The target is glutaredoxin: MSYEELFPKLDAFVESNKVVLFMKGDPEAPKCGFSKKVVEALKNEGVESFAHMNILANDTLREGVKKYSDWPTYPQLYVDGEFVGGCDIVLQMAEDGELHELLLEKGVITA

The starting design is a nanobody (VHH), numbered sequentially along its chain: QLQLVESGGGLVQPGGSLRLSCEASGFLVRFNLMGWYRQAPGKQRELVAYIIAVGGTDYADSVKGRFTISRDNAKNTVYLQMNSLRPEDTAIYYCAKNRRGGGVEAVSYWGKGTPVTVSS

Modelled complex:
Amino acid sequence: MSYEELFPKLDAFVESNKVVLFMKGDPEAPKCGFSKKVVEALKNEGVESFAHMNILANDTLREGVKKYSDWPTYPQLYVDGEFVGGCDIVLQMAEDGELHELLLEKGVITA
Amino acid sequence: QLQLVESGGGLVQPGGSLRLSCEASGFLVRFNLMGWYRQAPGKQRELVAYIIAVGGTDYADSVKGRFTISRDNAKNTVYLQMNSLRPEDTAIYYCAKNRRGGGVEAVSYWGKGTPVTVSS
Repeated sequence: MSYEELFPKLDAFVESNKVVLFMKGDPEAPKCGFSKKVVEALKNEGVESFAHMNILANDTLREGVKKYSDWPTYPQLYVDGEFVGGCDIVLQMAEDGELHELLLEKGVITA
Repeated sequence: QLQLVESGGGLVQPGGSLRLSCEASGFLVRFNLMGWYRQAPGKQRELVAYIIAVGGTDYADSVKGRFTISRDNAKNTVYLQMNSLRPEDTAIYYCAKNRRGGGVEAVSYWGKGTPVTVSS
């Protein structure tokens, strides 16, 4: 699958799901510590269920999502169809209370 | 409801400086990828610079070292400081909100633009 074919499918995926995590492994069995930390941060905010893609599933997906987001590492968090950041950004936002505020603003969680 | 209002454009001599401002409403710039783009007469719109959450930045090669993108989260405003201006920098400059990366195809909302003319 080319990037030309992949990107519209990624658009549809991130636009049809409120929270999307591109990660190594699955939320119940993360394959790297960075992916695990972001899953935990989402759960700590009350986001118990979210869509994901395990980018280890194939190399086209793994390399394609980096180009799609213009971001070289995993995990990658999308909220309401828009790129938020990777592990360091998401954890910093969680520490500062900004992840909570973003999730409230987008209607993912309720006060 | 989303609104991007650019200001600070004008006429300037080669070698001069301008600072463009983009005030956002309806969303918070601190949570979003924001970009500056430009369109010269008869040319396609091109990326100038973009800034991500936490402050990472990237620039077009043609402006690297001369232009600086920044933001003030308290004012919900993004800036483009343009130094050492050249005639080829003449364009309408647009602020944009991006869904991902800096590509024109990834822009979700465009400002109305502010014209910049660099001429002796």

All structures and binding changes described here are computed predictions, not measurements.

The first variant carries I52T in CDR2 and is less likely to bind, by the model, than the starting design, which serves as the reference. The binder's Ile52 rests against the target's Trp71, whereas with threonine the model finds no reliable placement for the nanobody. Threonine keeps the branched shape but is smaller and more polar, so it probably makes a poorer partner for the indole ring.

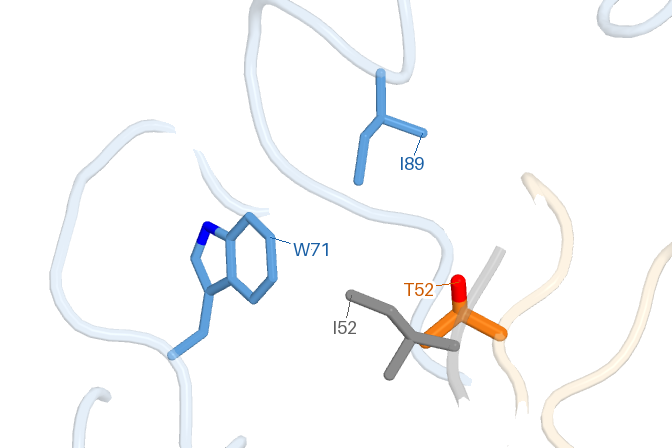
Close-up of I52T, with the old side chain in gray, the new one in orange and the target's Trp71 and Ile89 in blue. These views use one predicted model apiece and draw its polar contacts as dashes; only those that persist from model to model count as bonds in the text.

R99W, in CDR3, is expected to hurt binding. In the reference, Arg99 forms salt bridges with the target's Asp11 and Glu15, and its backbone hydrogen-bonds to that of the target's Phe83. The tryptophan variant has no dependable pose to inspect. A bulky, neutral ring cannot pair with those helix carboxylates as arginine does, which may account for the loss.

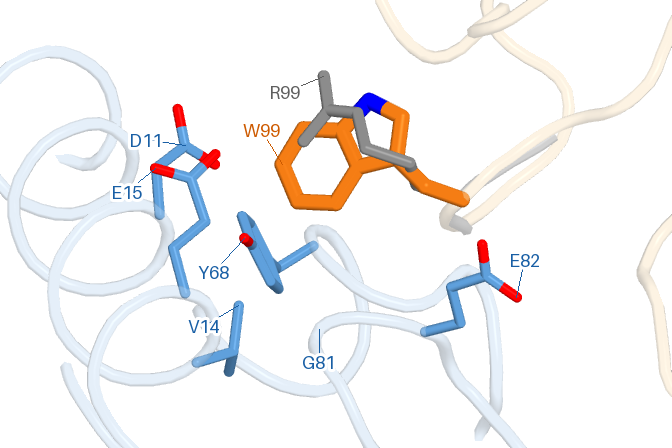
R99W beside the target's Asp11, Val14, Glu15, Tyr68, Gly81 and Glu82.

With G102L, also in CDR3, the modelled interaction gets weaker. Gly102 only grazes the target's Asp70, and the leucine variant cannot be placed with confidence. There is little direct contact to lose, so the likelier cost lies in the loop, which may need glycine's small size or backbone freedom.

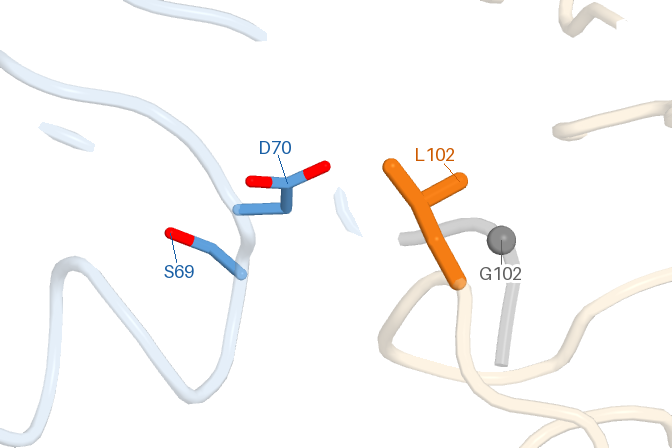
G102L near the target's Ser69 and Asp70.

The mutation R99K is predicted to be damaging. The salt bridges from Arg99 to the target's Asp11 and Glu15 give way to an uncertain binding mode, although the positive charge is kept. Charge alone therefore seems insufficient, and arginine's longer reach and broad guanidinium group may matter. The starting design remains the reference.

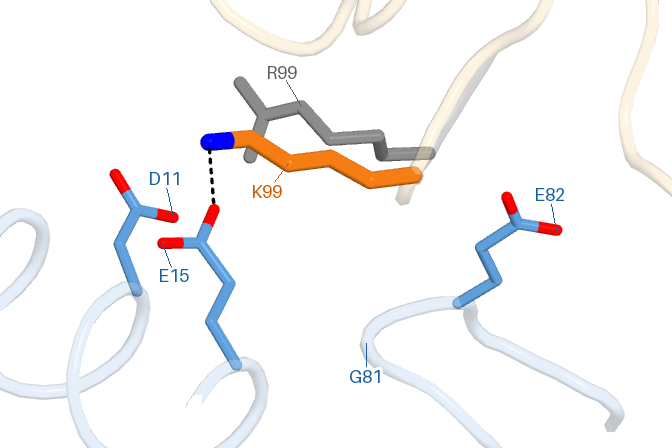
R99K with the target's Asp11, Glu15, Gly81 and Glu82.

G101P makes the nanobody far more likely to bind, by the model. Gly101 in CDR3 only brushes the target's Ser69 and Asp70, while proline sits against Ser69 and Phe83. Its ring offers a compact nonpolar surface and restricts the backbone, plausibly holding the loop in a shape that suits the site.

The rest of the interface shifts too. The binder's Phe31 trades the target's Met93 for Glu105, Ile52 moves from the target's Trp71 to Ile89, and Arg100 gains contact with the target's Tyr78. The hydrogen bond from the binder's Tyr50 to the target's Asp70 is lost. This variant becomes the reference.

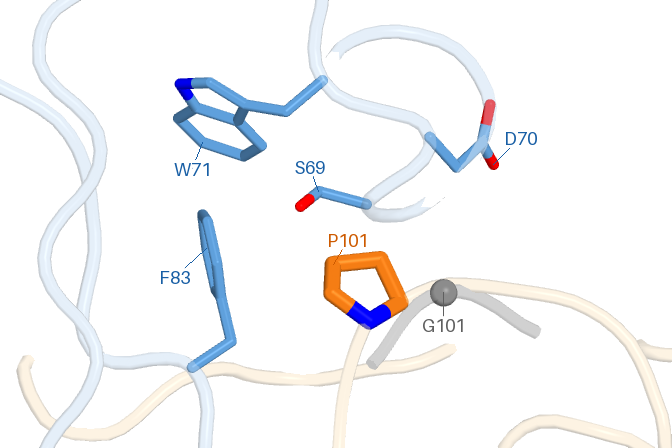
G101P among the target's Ser69, Asp70, Trp71 and Phe83.

P101V is expected to hurt binding severely. Proline's packing against the target's Ser69 and Phe83 is replaced by a complex the model cannot settle on. Valine is nonpolar and similar in size, which suggests that proline's ring and backbone constraint count for more than hydrophobic bulk.

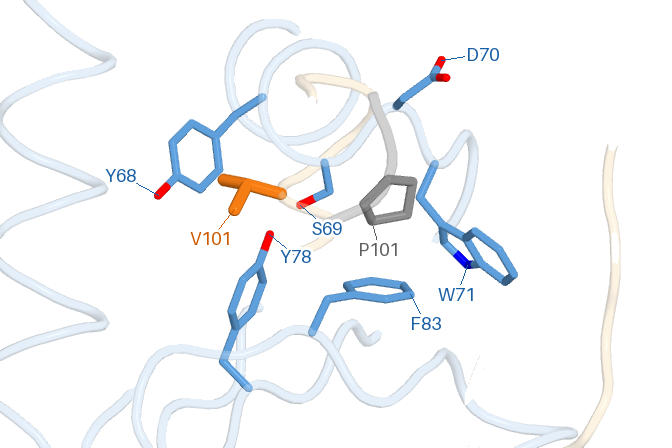
P101V laid onto the reference pose, with the target's Tyr68, Ser69, Asp70, Trp71, Tyr78 and Phe83.

In CDR1, N32K weakens the modelled interaction. Asn32 hydrogen-bonds to the target's Lys106. Lysine instead forms a salt bridge with the target's Glu82, but also brings its positive charge close to Lys106, and that repulsion may outweigh the new pairing. Elsewhere, the binder's Ile52 and Val54 pick up contacts with the target's Trp71 and Gln92 respectively, while Arg100 loses a hydrogen bond to the target's Tyr68.

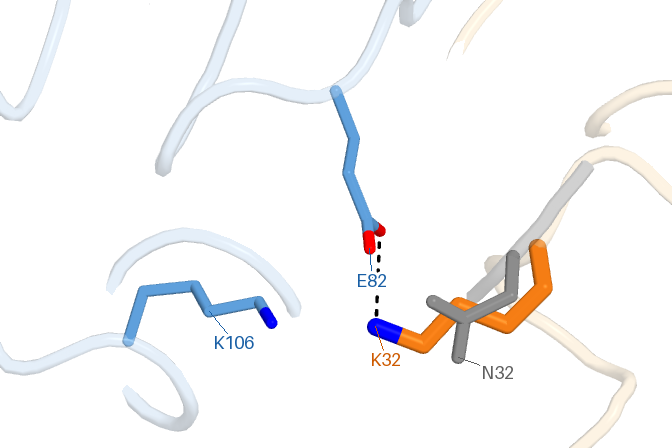
N32K with the target's Glu82 and Lys106.

The G102D variant is much less likely to bind, by the model. Glycine's faint contact with the target's Asp70 gives way to an unreliable pose. A carboxylate next to Asp70 could be repelled, but neutral leucine also fares poorly here, so the loss of glycine itself may be the shared cause.

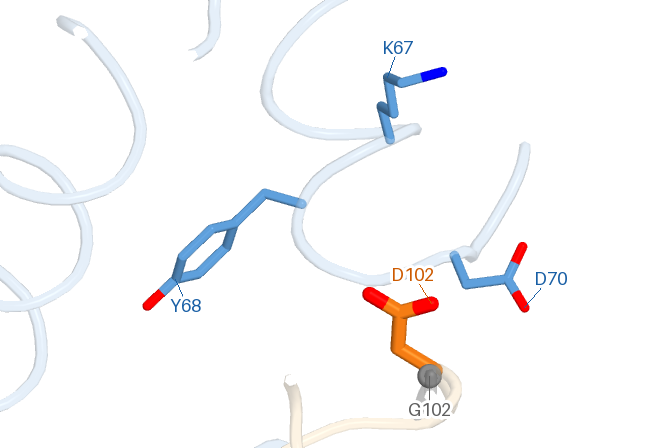
G102D near the target's Lys67, Tyr68 and Asp70.

R99L is predicted to be highly damaging. In the current reference, the only steady contact of Arg99 is its backbone hydrogen bond to the target's Phe83. Leucine keeps that bond, and the binder's Ile52 regains the target's Trp71, so the contacts do not explain the drop. One possibility is that a nonpolar side chain is a poor match for the acidic surroundings, even when arginine holds no steady salt bridge there.

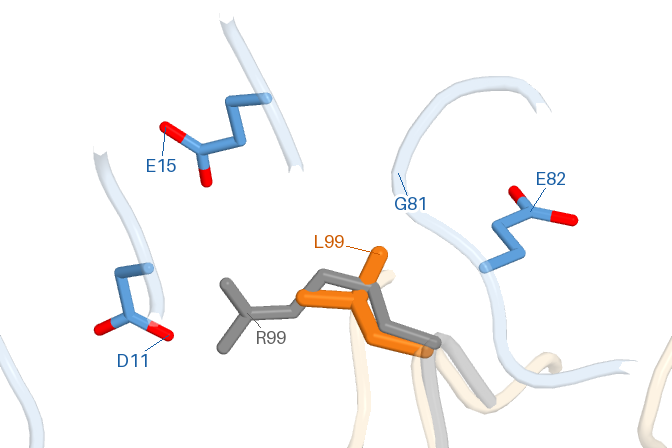
R99L beside the target's Asp11, Glu15, Gly81 and Glu82.

With G102R, the modelled interaction gets much weaker. Arginine lies against the target's Asp70 and forms a salt bridge with it, where glycine hardly made contact, and the binder's Leu28 reaches the target's Glu105. However, the binder's Arg100 loses a hydrogen bond to the target's Tyr68 and its packing against Tyr78. Nonpolar, acidic and basic replacements all do worse than Gly102, which suggests that a side chain here disturbs the loop.

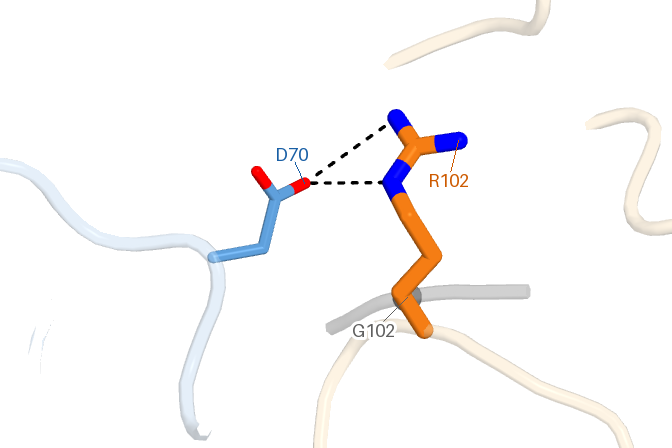
G102R and the target's Asp70.

G56Y, in CDR2, is expected to help binding. Gly56 has no consistent contact with the target, whereas tyrosine lies against the target's Trp71 and Ile89. The binder's Val54 also gains contact with the target's Gln92. An aromatic ring suits a patch made of an indole and an aliphatic side chain, and probably covers surface that glycine leaves open. The mutation joins G101P in the reference.

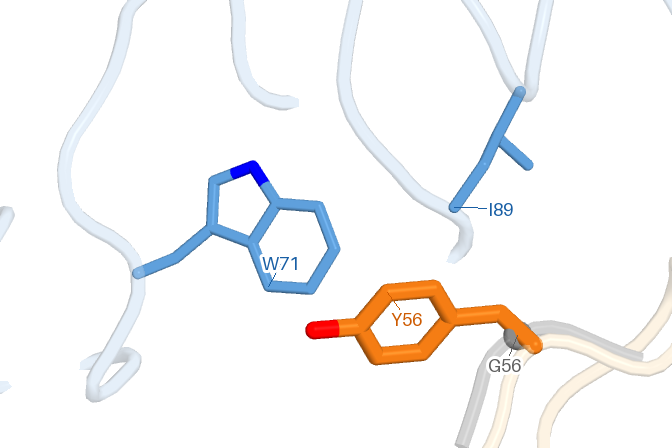
G56Y with the target's Trp71 and Ile89.

Nearby, V54G is predicted to be advantageous. Val54 presses on the target's Ile89, Gln92 and Met93, and glycine only skims them. In exchange, the binder's Asn32 and Leu33 settle against the target's Glu82, and the Leu33 backbone hydrogen-bonds to it. Removing bulk from CDR2 may let CDR1 sit closer, so that giving up a local contact improves the overall fit. The reference now carries V54G, G56Y and G101P.

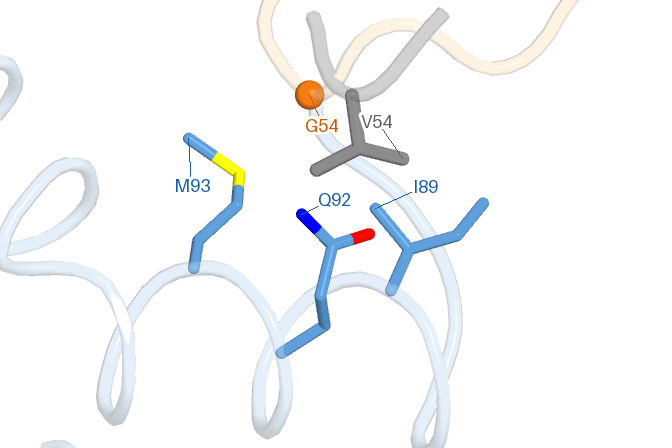
V54G next to the target's Ile89, Gln92 and Met93.

By the model, F31R leaves the nanobody far less likely to bind. Phe31 in CDR1 lies on a target helix at Glu101, Leu102 and Glu105. Arginine keeps those contacts and adds salt bridges to the target's Glu98, Glu101 and Glu105, but the binder's Asn32 and Leu33 lose their hold on the target's Glu82. Despite the surrounding acids, this spot seems to prefer a flat nonpolar ring over Leu102 and the glutamates' methylene groups.

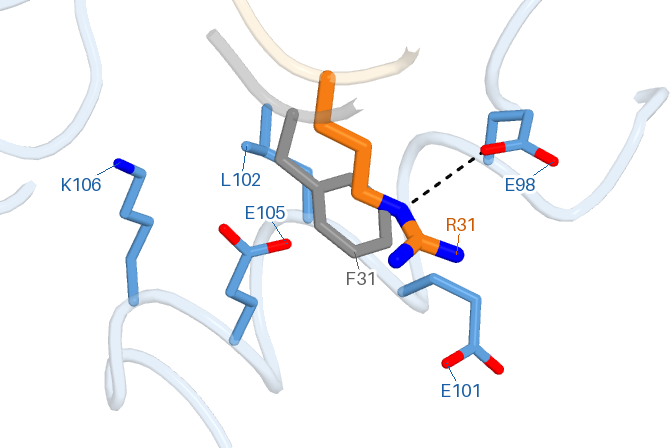
F31R among the target's Glu98, Glu101, Leu102, Glu105 and Lys106.

N32S is predicted to be tolerated, with binding about unchanged. Asn32 touches the target's Glu82 and hydrogen-bonds to Lys106, while the shorter serine scarcely reaches Glu82. The binder's Leu33 also loses its contacts with Glu82, and Leu28 gains one with the target's Glu105. The lost contacts appear dispensable or compensated, which cautions against treating them as the whole explanation for V54G or F31R. The reference keeps Asn32.

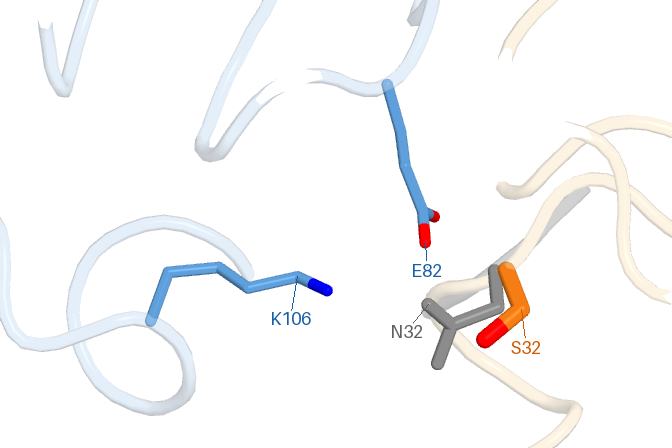
N32S with the target's Glu82 and Lys106.

P101R sharply weakens the modelled interaction. Arginine leaves proline's place against the target's Ser69 and Phe83 to form a salt bridge with Asp70, and the binder's Asn32 and Leu33 come away from the target's Glu82. As with valine, the likely cost is the loss of proline's shape and rigidity, which an added charge pair does not repay.

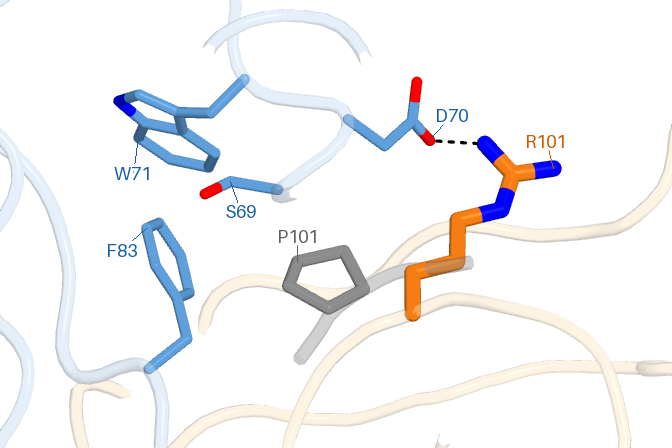
P101R near the target's Ser69, Asp70, Trp71 and Phe83.

F31I is expected to hurt binding a great deal. Isoleucine still meets the target's Leu102, but touches Glu98 in place of Glu101 and Glu105. The binder's Asn32 loses the target's Glu82 and Lys106, and Leu33 loses its backbone hydrogen bond to Glu82. New contacts from the binder's Arg30, Ile52 and Ala53 to the target's Glu101, Trp71 and Met93, respectively, do not compensate. Taken with F31R, this points to a need for phenylalanine's broad ring beyond hydrophobicity alone.

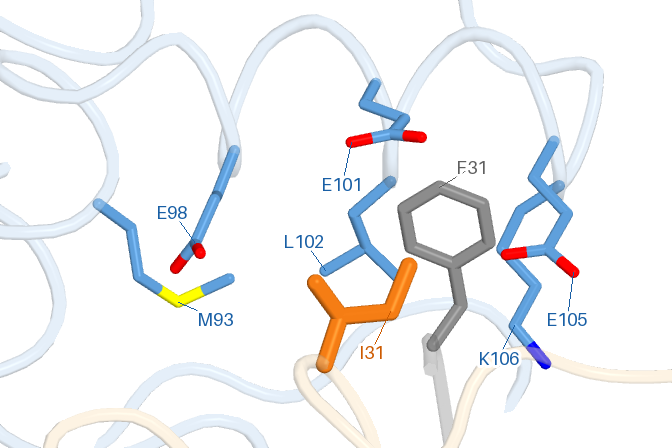
F31I with the target's Met93, Glu98, Glu101, Leu102, Glu105 and Lys106.

The R99Y variant is less likely to bind, by the model. In this reference, Arg99 forms a salt bridge with the target's Glu15. Tyrosine gives that up, keeps the backbone bond to the target's Phe83, and both touches and hydrogen-bonds to Asp11. The binder's neighbouring Arg100 loses its salt bridge to Asp11 and a hydrogen bond to the target's Tyr68, so tyrosine may be making its contact at its neighbour's expense. The reference keeps Arg99.

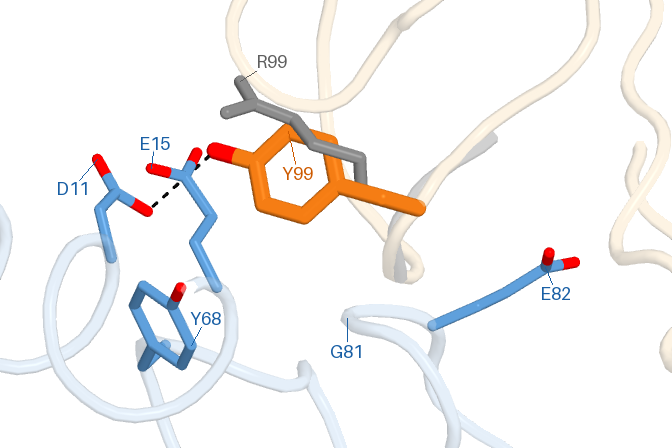
R99Y beside the target's Asp11, Glu15, Tyr68, Gly81 and Glu82.

The best design of the series combines V54G, G56Y and G101P. Its interface is modelled with confidence, and it is predicted to be far more likely to bind than the starting design.

Its sequence is: QLQLVESGGGLVQPGGSLRLSCEASGFLVRFNLMGWYRQAPGKQRELVAYIIAGGYTDYADSVKGRFTISRDNAKNTVYLQMNSLRPEDTAIYYCAKNRRPGGVEAVSYWGKGTPVTVSS

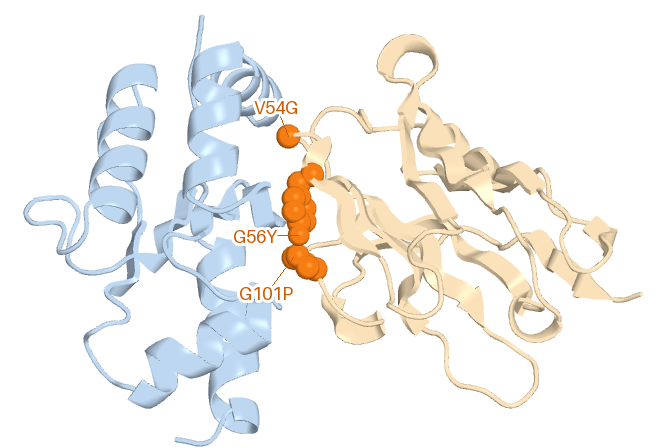
The whole final complex, with the target in pale blue, the binder in pale orange and the side chains that differ from the start as orange spheres.

The predictions favor a binder whose CDR3 pairs positive charge with a particular loop shape. Lys97, Arg99 and Arg100 form salt bridges with the target's Glu82, Glu15 and Asp11, respectively. Arg99 also bonds backbone to backbone with the target's Phe83, and Arg100 lies against the target's Tyr68 and Tyr78. Binder position 99 prefers arginine to lysine, leucine, tyrosine or tryptophan. Position 101 prefers proline, set against the target's Ser69 and Phe83, and position 102 is best left as glycine.

In CDR1, the model favors phenylalanine at 31 over the target's Leu102, flanked by Arg30 pairing with the target's Glu98 and by a small, neutral polar residue at 32. In CDR2, it favors isoleucine at 52 and tyrosine at 56 on the target's nonpolar patch at Trp71 and Ile89, with glycine over valine at 54.

The main thing to avoid is adding positive charge simply because the target is acidic. Arginine at binder positions 31, 101 or 102 and lysine at 32 each form at least one new salt bridge, yet each lowers predicted binding. The predictions instead reward keeping the existing charge pairs, placing aromatic rings on the nonpolar patches and preserving the shape of CDR3.